The binder covers a surface of helices and loops on a ribonuclease P protein component from an Acidobacteriota bacterium, where aromatic side chains lie among charged ones. The binder is a nanobody, numbered sequentially along its chain. Every structure and outcome here is computed, with effects judged by comparing modelled interfaces, and none is measured.

Target: MKPQKLRNSKQFRRVYDHGKRFHAPYFSIFFLSNEEAVQRIGITVTRKIGSAVVRNRCKRRLREIIKQYFPAVTGDCEWEKIGLDMVINVRSSFIDSSFDELKKSFSKVVDRYYLSVFDEQQKKAVNEECE

Starting nanobody: QVQLQESGGGLVQPGGSLRLSCSASGSFSSFNTMGWYRQALGKQRELVANINSDGRTNYIDSVKGRFTISRDNAKNMVYLQMNSLKPEDTAVYFCNAADLERYGLFRIKHYWGQGTQVTVSS

This is the structural model for those sequences.
Amino acid sequence: MKPQKLRNSKQFRRVYDHGKRFHAPYFSIFFLSNEEAVQRIGITVTRKIGSAVVRNRCKRRLREIIKQYFPAVTGDCEWEKIGLDMVINVRSSFIDSSFDELKKSFSKVVDRYYLSVFDEQQKKAVNEECE
Amino acid sequence: QVQLQESGGGLVQPGGSLRLSCSASGSFSSFNTMGWYRQALGKQRELVANINSDGRTNYIDSVKGRFTISRDNAKNMVYLQMNSLKPEDTAVYFCNAADLERYGLFRIKHYWGQGTQVTVSS
Repeated sequence: MKPQKLRNSKQFRRVYDHGKRFHAPYFSIFFLSNEEAVQRIGITVTRKIGSAVVRNRCKRRLREIIKQYFPAVTGDCEWEKIGLDMVINVRSSFIDSSFDELKKSFSKVVDRYYLSVFDEQQKKAVNEECE
Repeated sequence: QVQLQESGGGLVQPGGSLRLSCSASGSFSSFNTMGWYRQALGKQRELVANINSDGRTNYIDSVKGRFTISRDNAKNMVYLQMNSLKPEDTAVYFCNAADLERYGLFRIKHYWGQGTQVTVSS
């Protein structure tokens, strides 16, 4: 299933205001869990990064990384889905880095966040028997 | 696909001990949690203890200090050492594995064993 796009400034602001920020060499990512079992992604490439041509190239490369991380699957089995909103801010070091380095770095950060949500859900399941 | 097979259940007197084992066959992703659930007669299934792939453990309060969960990642085994058993520990115990699929779009797949009976009675 493809990730959705964050569509408006209100959705971006909510992720910036309430999300958890992770720093990586080529980007920083704000993560905010959601209760809708969906993935929403926003991309920010500021004018500091370069010309419109440079910024558009960054966006295209990052979208391909996202597509490969979130492959289109037809899985409608008994999977439990983790909902997530994220905003990705591109750093200038992204511009001249190899696709493989960018992909590995993205996967490392995003995997860490999903693992943290997974671990918290497993703790929460243990504690919820106490109601 | 992952298959779980439990062993080690049985009848024991109060204060006794049992060790449950669960072997996992097949392949997990890089991120998983294995654990034990129990279901007493007429009650809902409850988590007892779990252990993450990095070795971090969680227990429900009623078993802390009495039960110890451990795993051997090389053998794909998880164990529950149950000491100082009480009649209220009587239940069917189920092995569980929760696998977080990295390529599965943030999905958790749950795998279950068939269960093993633990009975604590004089």

Each candidate makes substitutions in the parent, the best design so far.

## Positions 32 and 105

We change N to H at position 32 in CDR1 and L to I at position 105 in CDR3. N32 grazes target F118, and L105 has no lasting contact. Does this candidate retain, exceed or fall short of the parent's binding?

Prediction: It falls short. No reliable pose emerges, and the sparse original contacts do not explain why.

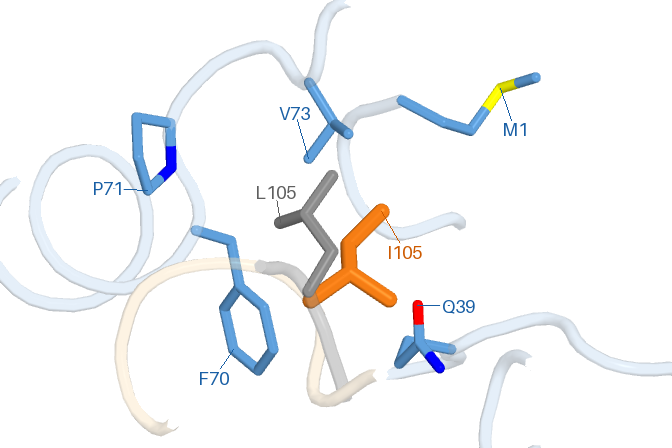
L to I at position 105 near target Q39 and F70, with the old side chain gray, the new one orange and target residues blue. These views use one predicted model apiece and draw its polar contacts as dashes; the text goes by what most predictions agree on, which may be fewer bonds.

## Positions 31 and 106

Take F to L at position 31 and F to M at position 106. F31 rests on target D111 and L115. F106 lies against target Q39, F70 and Y114, its backbone hydrogen-bonded to that of I82. Does the binder stick better?

Prediction: No, it binds worse, and its placement is uncertain. Losing either flat aromatic face could be responsible.

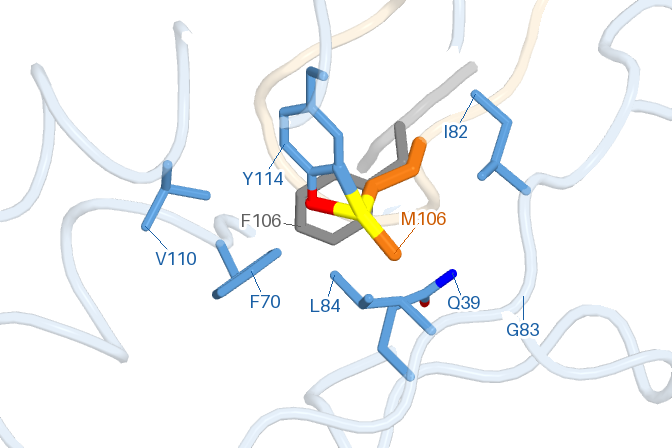
F to M at position 106 near target F70, I82 and Y114.

## Positions 106 and 108

Now try F to Y at position 106 and I to Y at position 108. F106 still meets target Q39, F70, I82 and Y114. I108 touches target E80, I82 and F118, pairing backbones with E80. How would you characterise the impact on the bound state?

Prediction: It is stabilised, and this candidate becomes the parent. Both backbone links survive, while Y106 adds hydrogen bonds to target Y69 and D111, and Y108 to target E80 and Q121. Tyrosine probably suits these sites by combining a packing ring with a polar tip, though neither substitution is isolated.

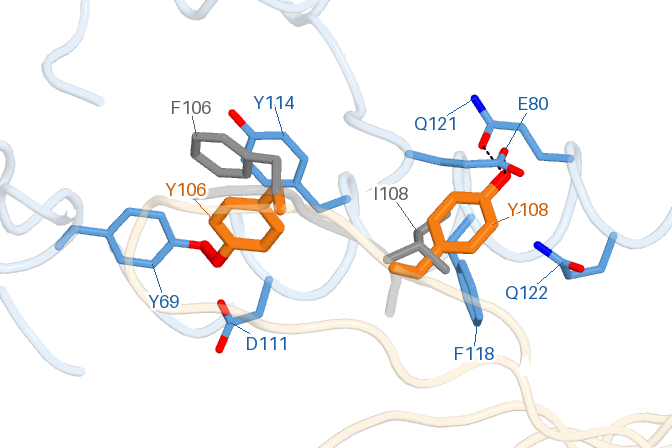
Tyrosine substitutions at positions 106 and 108 near target Y69, E80, D111 and Q121.

## Positions 107 and 108

Consider R to S at position 107 and Y to L at position 108. R107 leans on target W79 and K81, and Y108 on target E80, I82 and F118. True or false: these substitutions favor binding?

Prediction: False; they strongly disfavor it, leaving no dependable pose. Both side chains shrink, plausibly giving up too much contact.

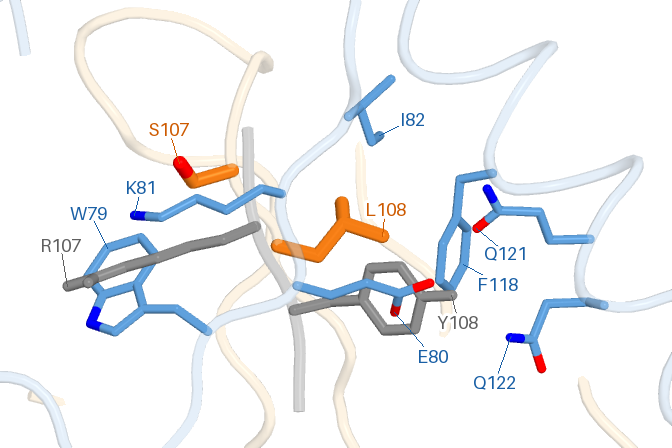
R to S at position 107 and Y to L at position 108 near target W79 and F118.

## Positions 102 and 109

Next come R to Y at position 102 and K to V at position 109. R102 forms a salt bridge with target D111. K109 forms one with target E78 and touches W79. Briefly, what happens to binding?

Prediction: It is badly impaired, and the complex cannot be modelled confidently. Removing positive partners for the target's acids is a likely cause.

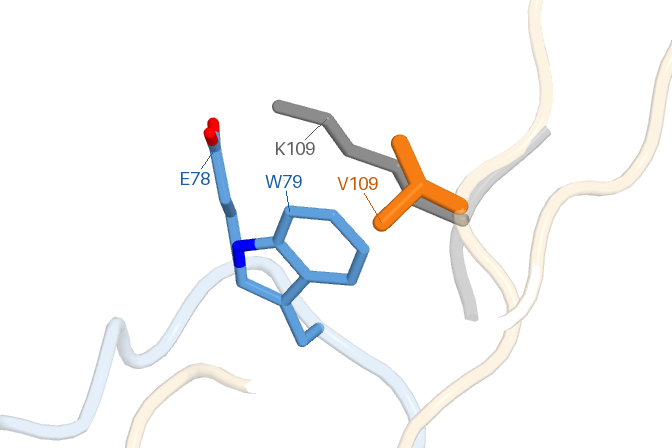
K to V at position 109 near target E78 and W79.

## Position 106

We make Y to K at position 106, where tyrosine hydrogen-bonds to target Y69 and D111 and contacts F70 and Y114. How well does the binder bind afterwards?

Prediction: About as well as before, so the parent stays. K106 keeps the backbone link to target I82, lies along F70 and Y114, and bonds to Y69's backbone. Its long chain may stand in for the ring, and a new salt bridge from binder R45 to target E128 may compensate too.

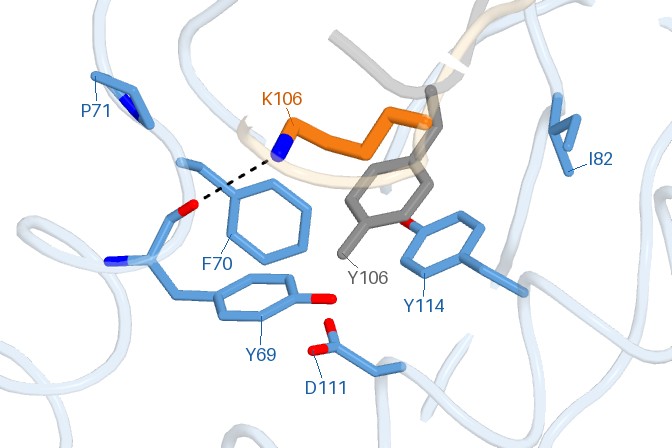
Y to K at position 106 near target Y69, F70 and Y114.

## Positions 106 and 108 again

Take Y to E at position 106 and Y to F at position 108. The first tyrosine hydrogen-bonds to target Y69 and D111, the second to target E80 and Q121. Is the parent's binding retained, exceeded or diminished?

Prediction: It is greatly diminished, with no trustworthy pose. Glutamate may be repelled by target D111, but the hydroxyl lost at 108 could also matter.

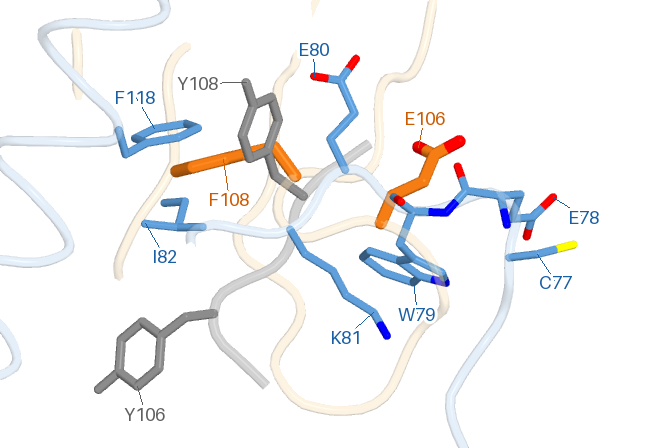
Y to E at position 106 and Y to F at position 108 near target E80, I82 and F118.

## Positions 101 and 107

Try E to R at position 101 and R to Y at position 107. Both existing residues touch target W79, and R107 also meets K81. Would you expect tighter binding?

Prediction: Yes, binding improves, and both substitutions carry forward. The new residues keep the same partners, while binder R102 gains a hydrogen bond to target Y69's backbone. Charge may explain it: an acid leaves an acidic loop's neighbourhood, and a positive charge leaves the side of target K81.

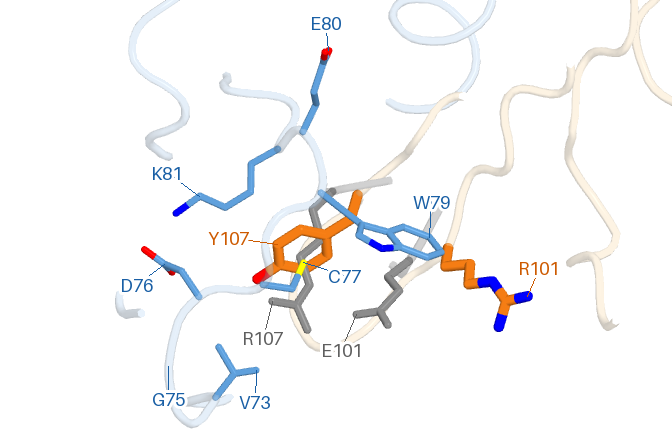
E to R at position 101 and R to Y at position 107 near target D76, W79 and K81.

## Positions 33, 102 and 105

We combine T to I at position 33, R to H at position 102 and L to F at position 105. T33 touches target Q122, R102 bonds to target Y69, and L105 now meets target Q39, F70 and K81. What becomes of the bound state?

Prediction: It is severely destabilised, and the pose is unresolved. Lost reach at 102 or crowding at 33 or 105 could each contribute.

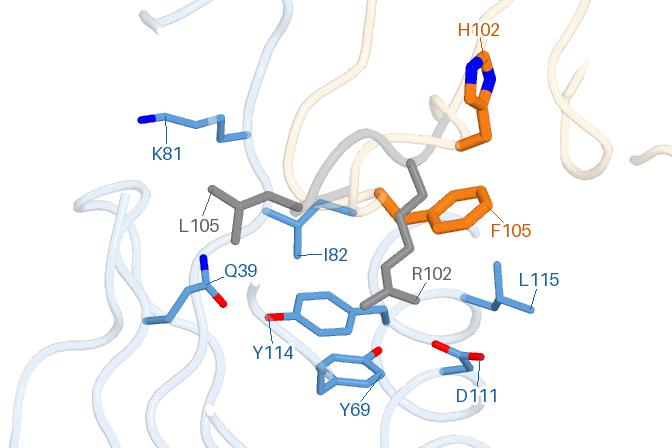
R to H at position 102 and L to F at position 105 near target Q39, Y69 and K81.

## Positions 50 and 101

Consider N to S at position 50 in CDR2 and R to Y at position 101. N50 hydrogen-bonds to the backbone of target Q122, and R101 rests on target W79. True or false: this pair favors binding?

Prediction: False; binding is far weaker, with no convincing placement. Serine may be too short for that bond, and tyrosine lacks arginine's charge.

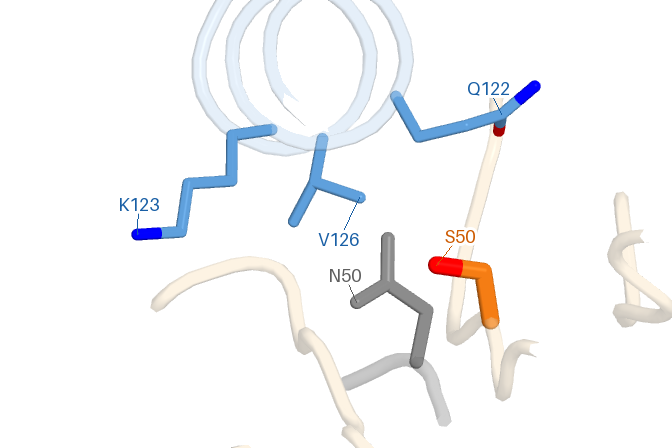
N to S at position 50 near target Q122 and K123.

## Positions 98 and 100

Here we have A to H at position 98 and L to I at position 100. Both existing side chains sit against target F118. In brief, what is the effect on binding?

Prediction: It suffers greatly, and no pose is well supported. The fit around F118 may be too snug for extra bulk or different branching.

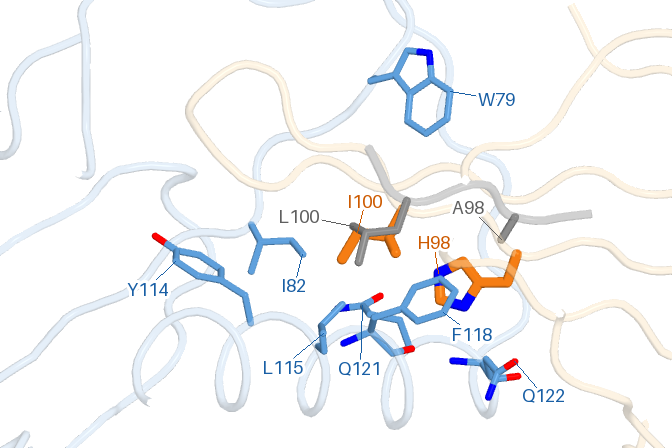
A to H at position 98 and L to I at position 100 near target F118.

## Positions 99, 104 and 105

Now take D to S at position 99, G to S at position 104 and L to G at position 105. D99 brushes target W79, G104 skims the target loop around P71, and L105 contacts target Q39, F70 and K81. How well does this candidate bind?

Prediction: Probably better than before, making it the parent. S99 settles against target W79. S104 meets target F70, P71 and V73 and hydrogen-bonds to P71's backbone, while G105 makes only light contact. Glycine may let CDR3 bend closer, though the credit cannot be divided.

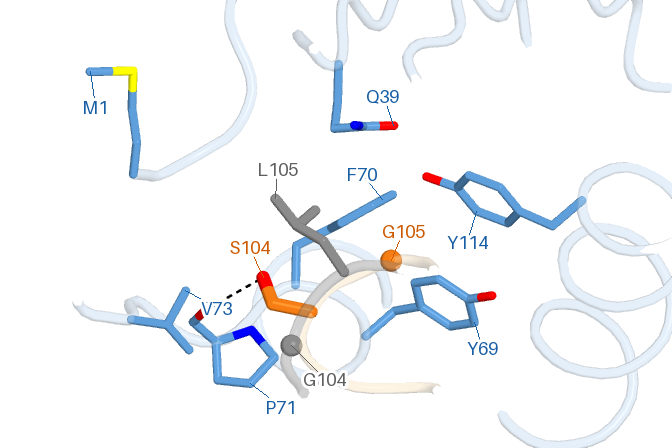
G to S at position 104 and L to G at position 105 near target F70, P71 and V73.

## Position 108

We change Y to D at position 108, where the ring lies against target E80, I82 and F118. Does the candidate match, exceed or fall short of the parent?

Prediction: It falls far short, without a credible pose. Aspartate probably both strips away hydrophobic contact and repels target E80.

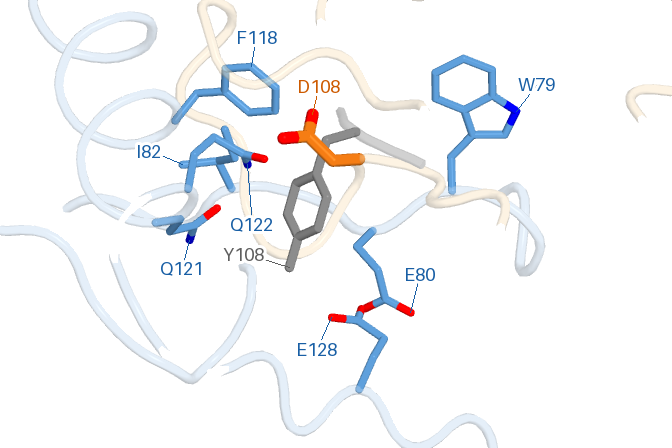
Y to D at position 108 near target E80, I82 and F118.

## Position 101

Try R to V at position 101, where arginine lies along target W79. Does this make the binder hold more tightly?

Prediction: No, binding worsens. V101 touches target W79 and E128, but the pose shifts. Binder A98 leaves target F118, and binder D54 approaches the like-charged target D119. Arginine's length or charge may help hold the parent's orientation.

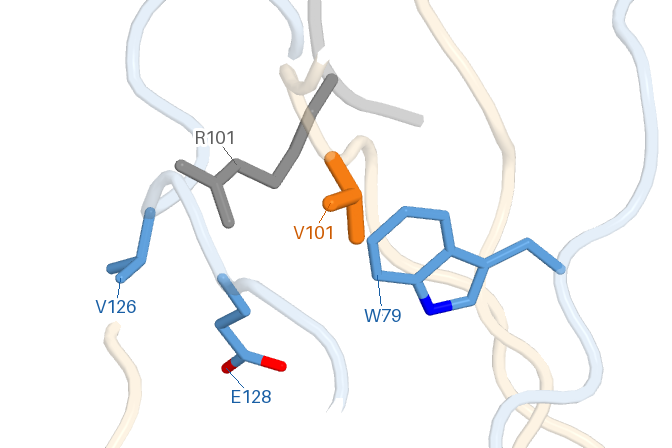
R to V at position 101 near target W79 and E128.

## Position 110

Take H to R at position 110, where histidine now only grazes target Q122. How does the bound state respond?

Prediction: It is stabilised, and R110 is kept. Arginine merely brushes target Q121, Q122 and V126, while binder framework residue Y37 gains a hydrogen bond to Q122's backbone. The benefit may be indirect, since the local contacts explain little.

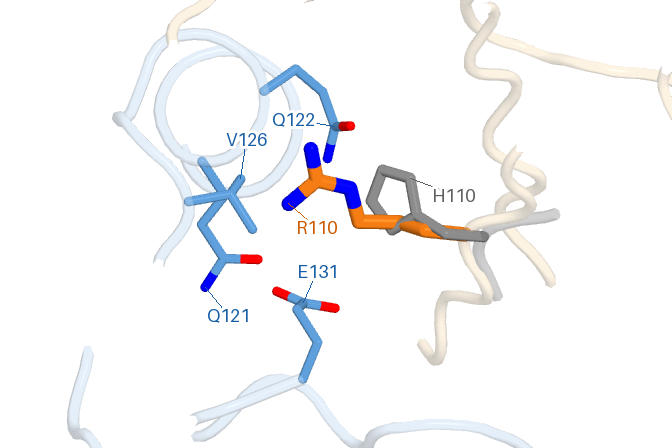
H to R at position 110 near target Q121, Q122 and V126.

## Position 109

Consider K to Y at position 109. Lysine touches target W79 and forms a salt bridge with E78. True or false: the substitution favors binding?

Prediction: False; it heavily disfavors binding and leaves the pose in doubt. Together with the earlier valine candidate, this suggests that a neutral side chain cannot replace the charge pairing.

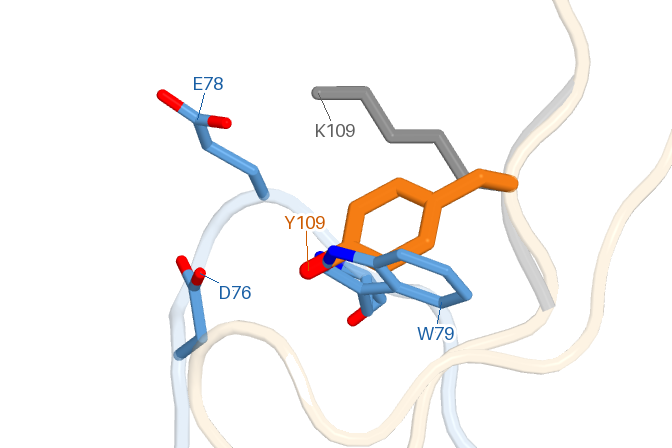
K to Y at position 109 near target E78 and W79.

## Positions 106 and 107

Next are Y to F at position 106 and Y to R at position 107. Y106 bonds to target D111 and touches Y114, while Y107 lies across target W79, E80 and K81. Briefly, any effect on binding?

Prediction: Essentially none, so the parent stands. F106 loses the D111 hydrogen bond but adds contact with target L115. R107 keeps the same partners despite nearing K81's positive charge. Preserved packing may matter most here, although opposing effects could cancel.

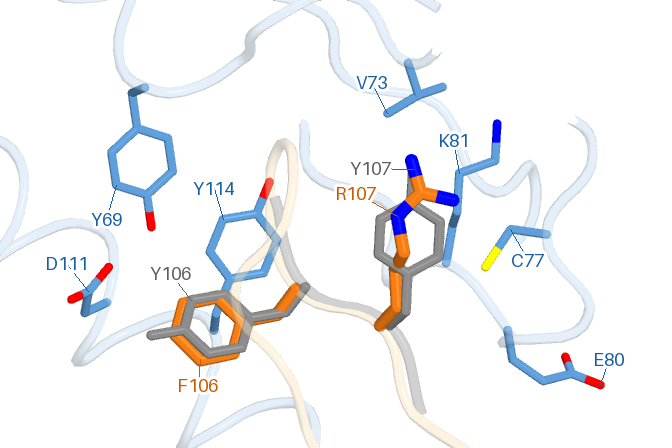
Y to F at position 106 and Y to R at position 107 near target K81, D111 and Y114.

## Positions 28 and 103

We make F to T at position 28 and Y to G at position 103. F28 has no persistent target contact, and Y103 only skims target Y69 and P71. How well does the binder bind now?

Prediction: Probably better, and both substitutions are kept. Neither position gains contacts, but binder R101 forms a salt bridge with target D76, and binder R102 regains its bond to target Y69's backbone. Added flexibility at 103 may let these neighbours settle.

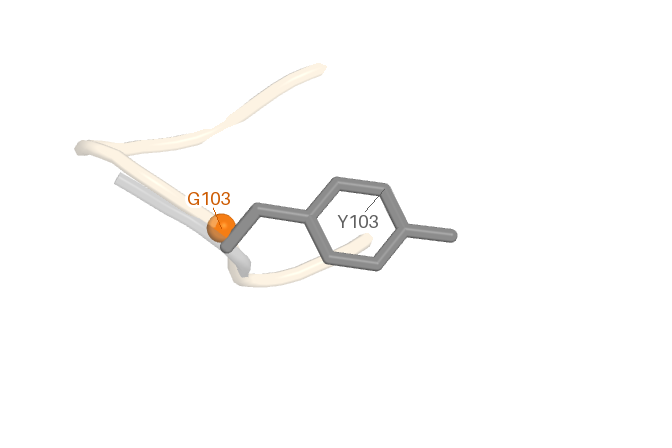
Y to G at position 103, with no target residue close enough to be drawn.

## What the target wants

This last candidate is the best overall, with a confidently modelled interface and far better predicted binding than the start.

Final nanobody: QVQLQESGGGLVQPGGSLRLSCSASGSTSSFNTMGWYRQALGKQRELVANINSDGRTNYIDSVKGRFTISRDNAKNMVYLQMNSLKPEDTAVYFCNAASLRRGSGYYYKRYWGQGTQVTVSS

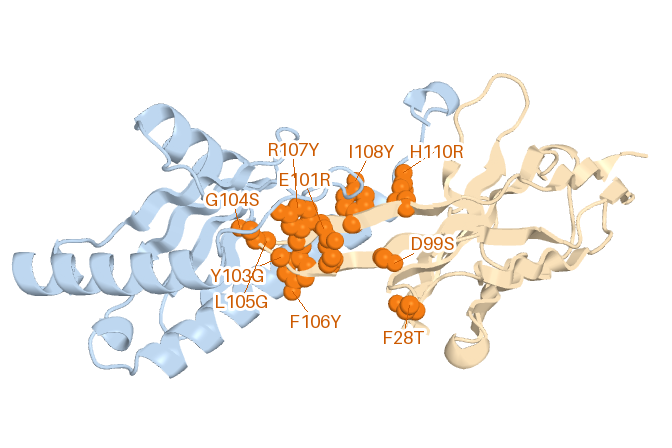
The final complex, with the target pale blue, the binder pale orange and side chains that differ from the start as orange spheres.

The predictions favor an interface carried by CDR3, with backbone pairing from binder positions 106 and 108 to target I82 and E80. Position 108 suits tyrosine, which joins binder A98 and L100 around target F118. Position 106 accepts a ring or lysine against target Y114, and 107 accepts tyrosine or arginine across target W79 and K81.

They also favor positive side chains at binder positions 101 and 109, facing target D76 and E78, and arginine at 102 and 110. Small residues suit 99 and 103 to 105, with S104 bonding to the target backbone, though these changes are tested only in combinations. Outside CDR3, binder Y37 and N50 hold the backbone of target Q122.

The clearest things to avoid are aspartate at 108, valine at 101 and loss of the charge at 109. Combined substitutions also caution against an acid at 106 and against reshaping the side chains around target F118.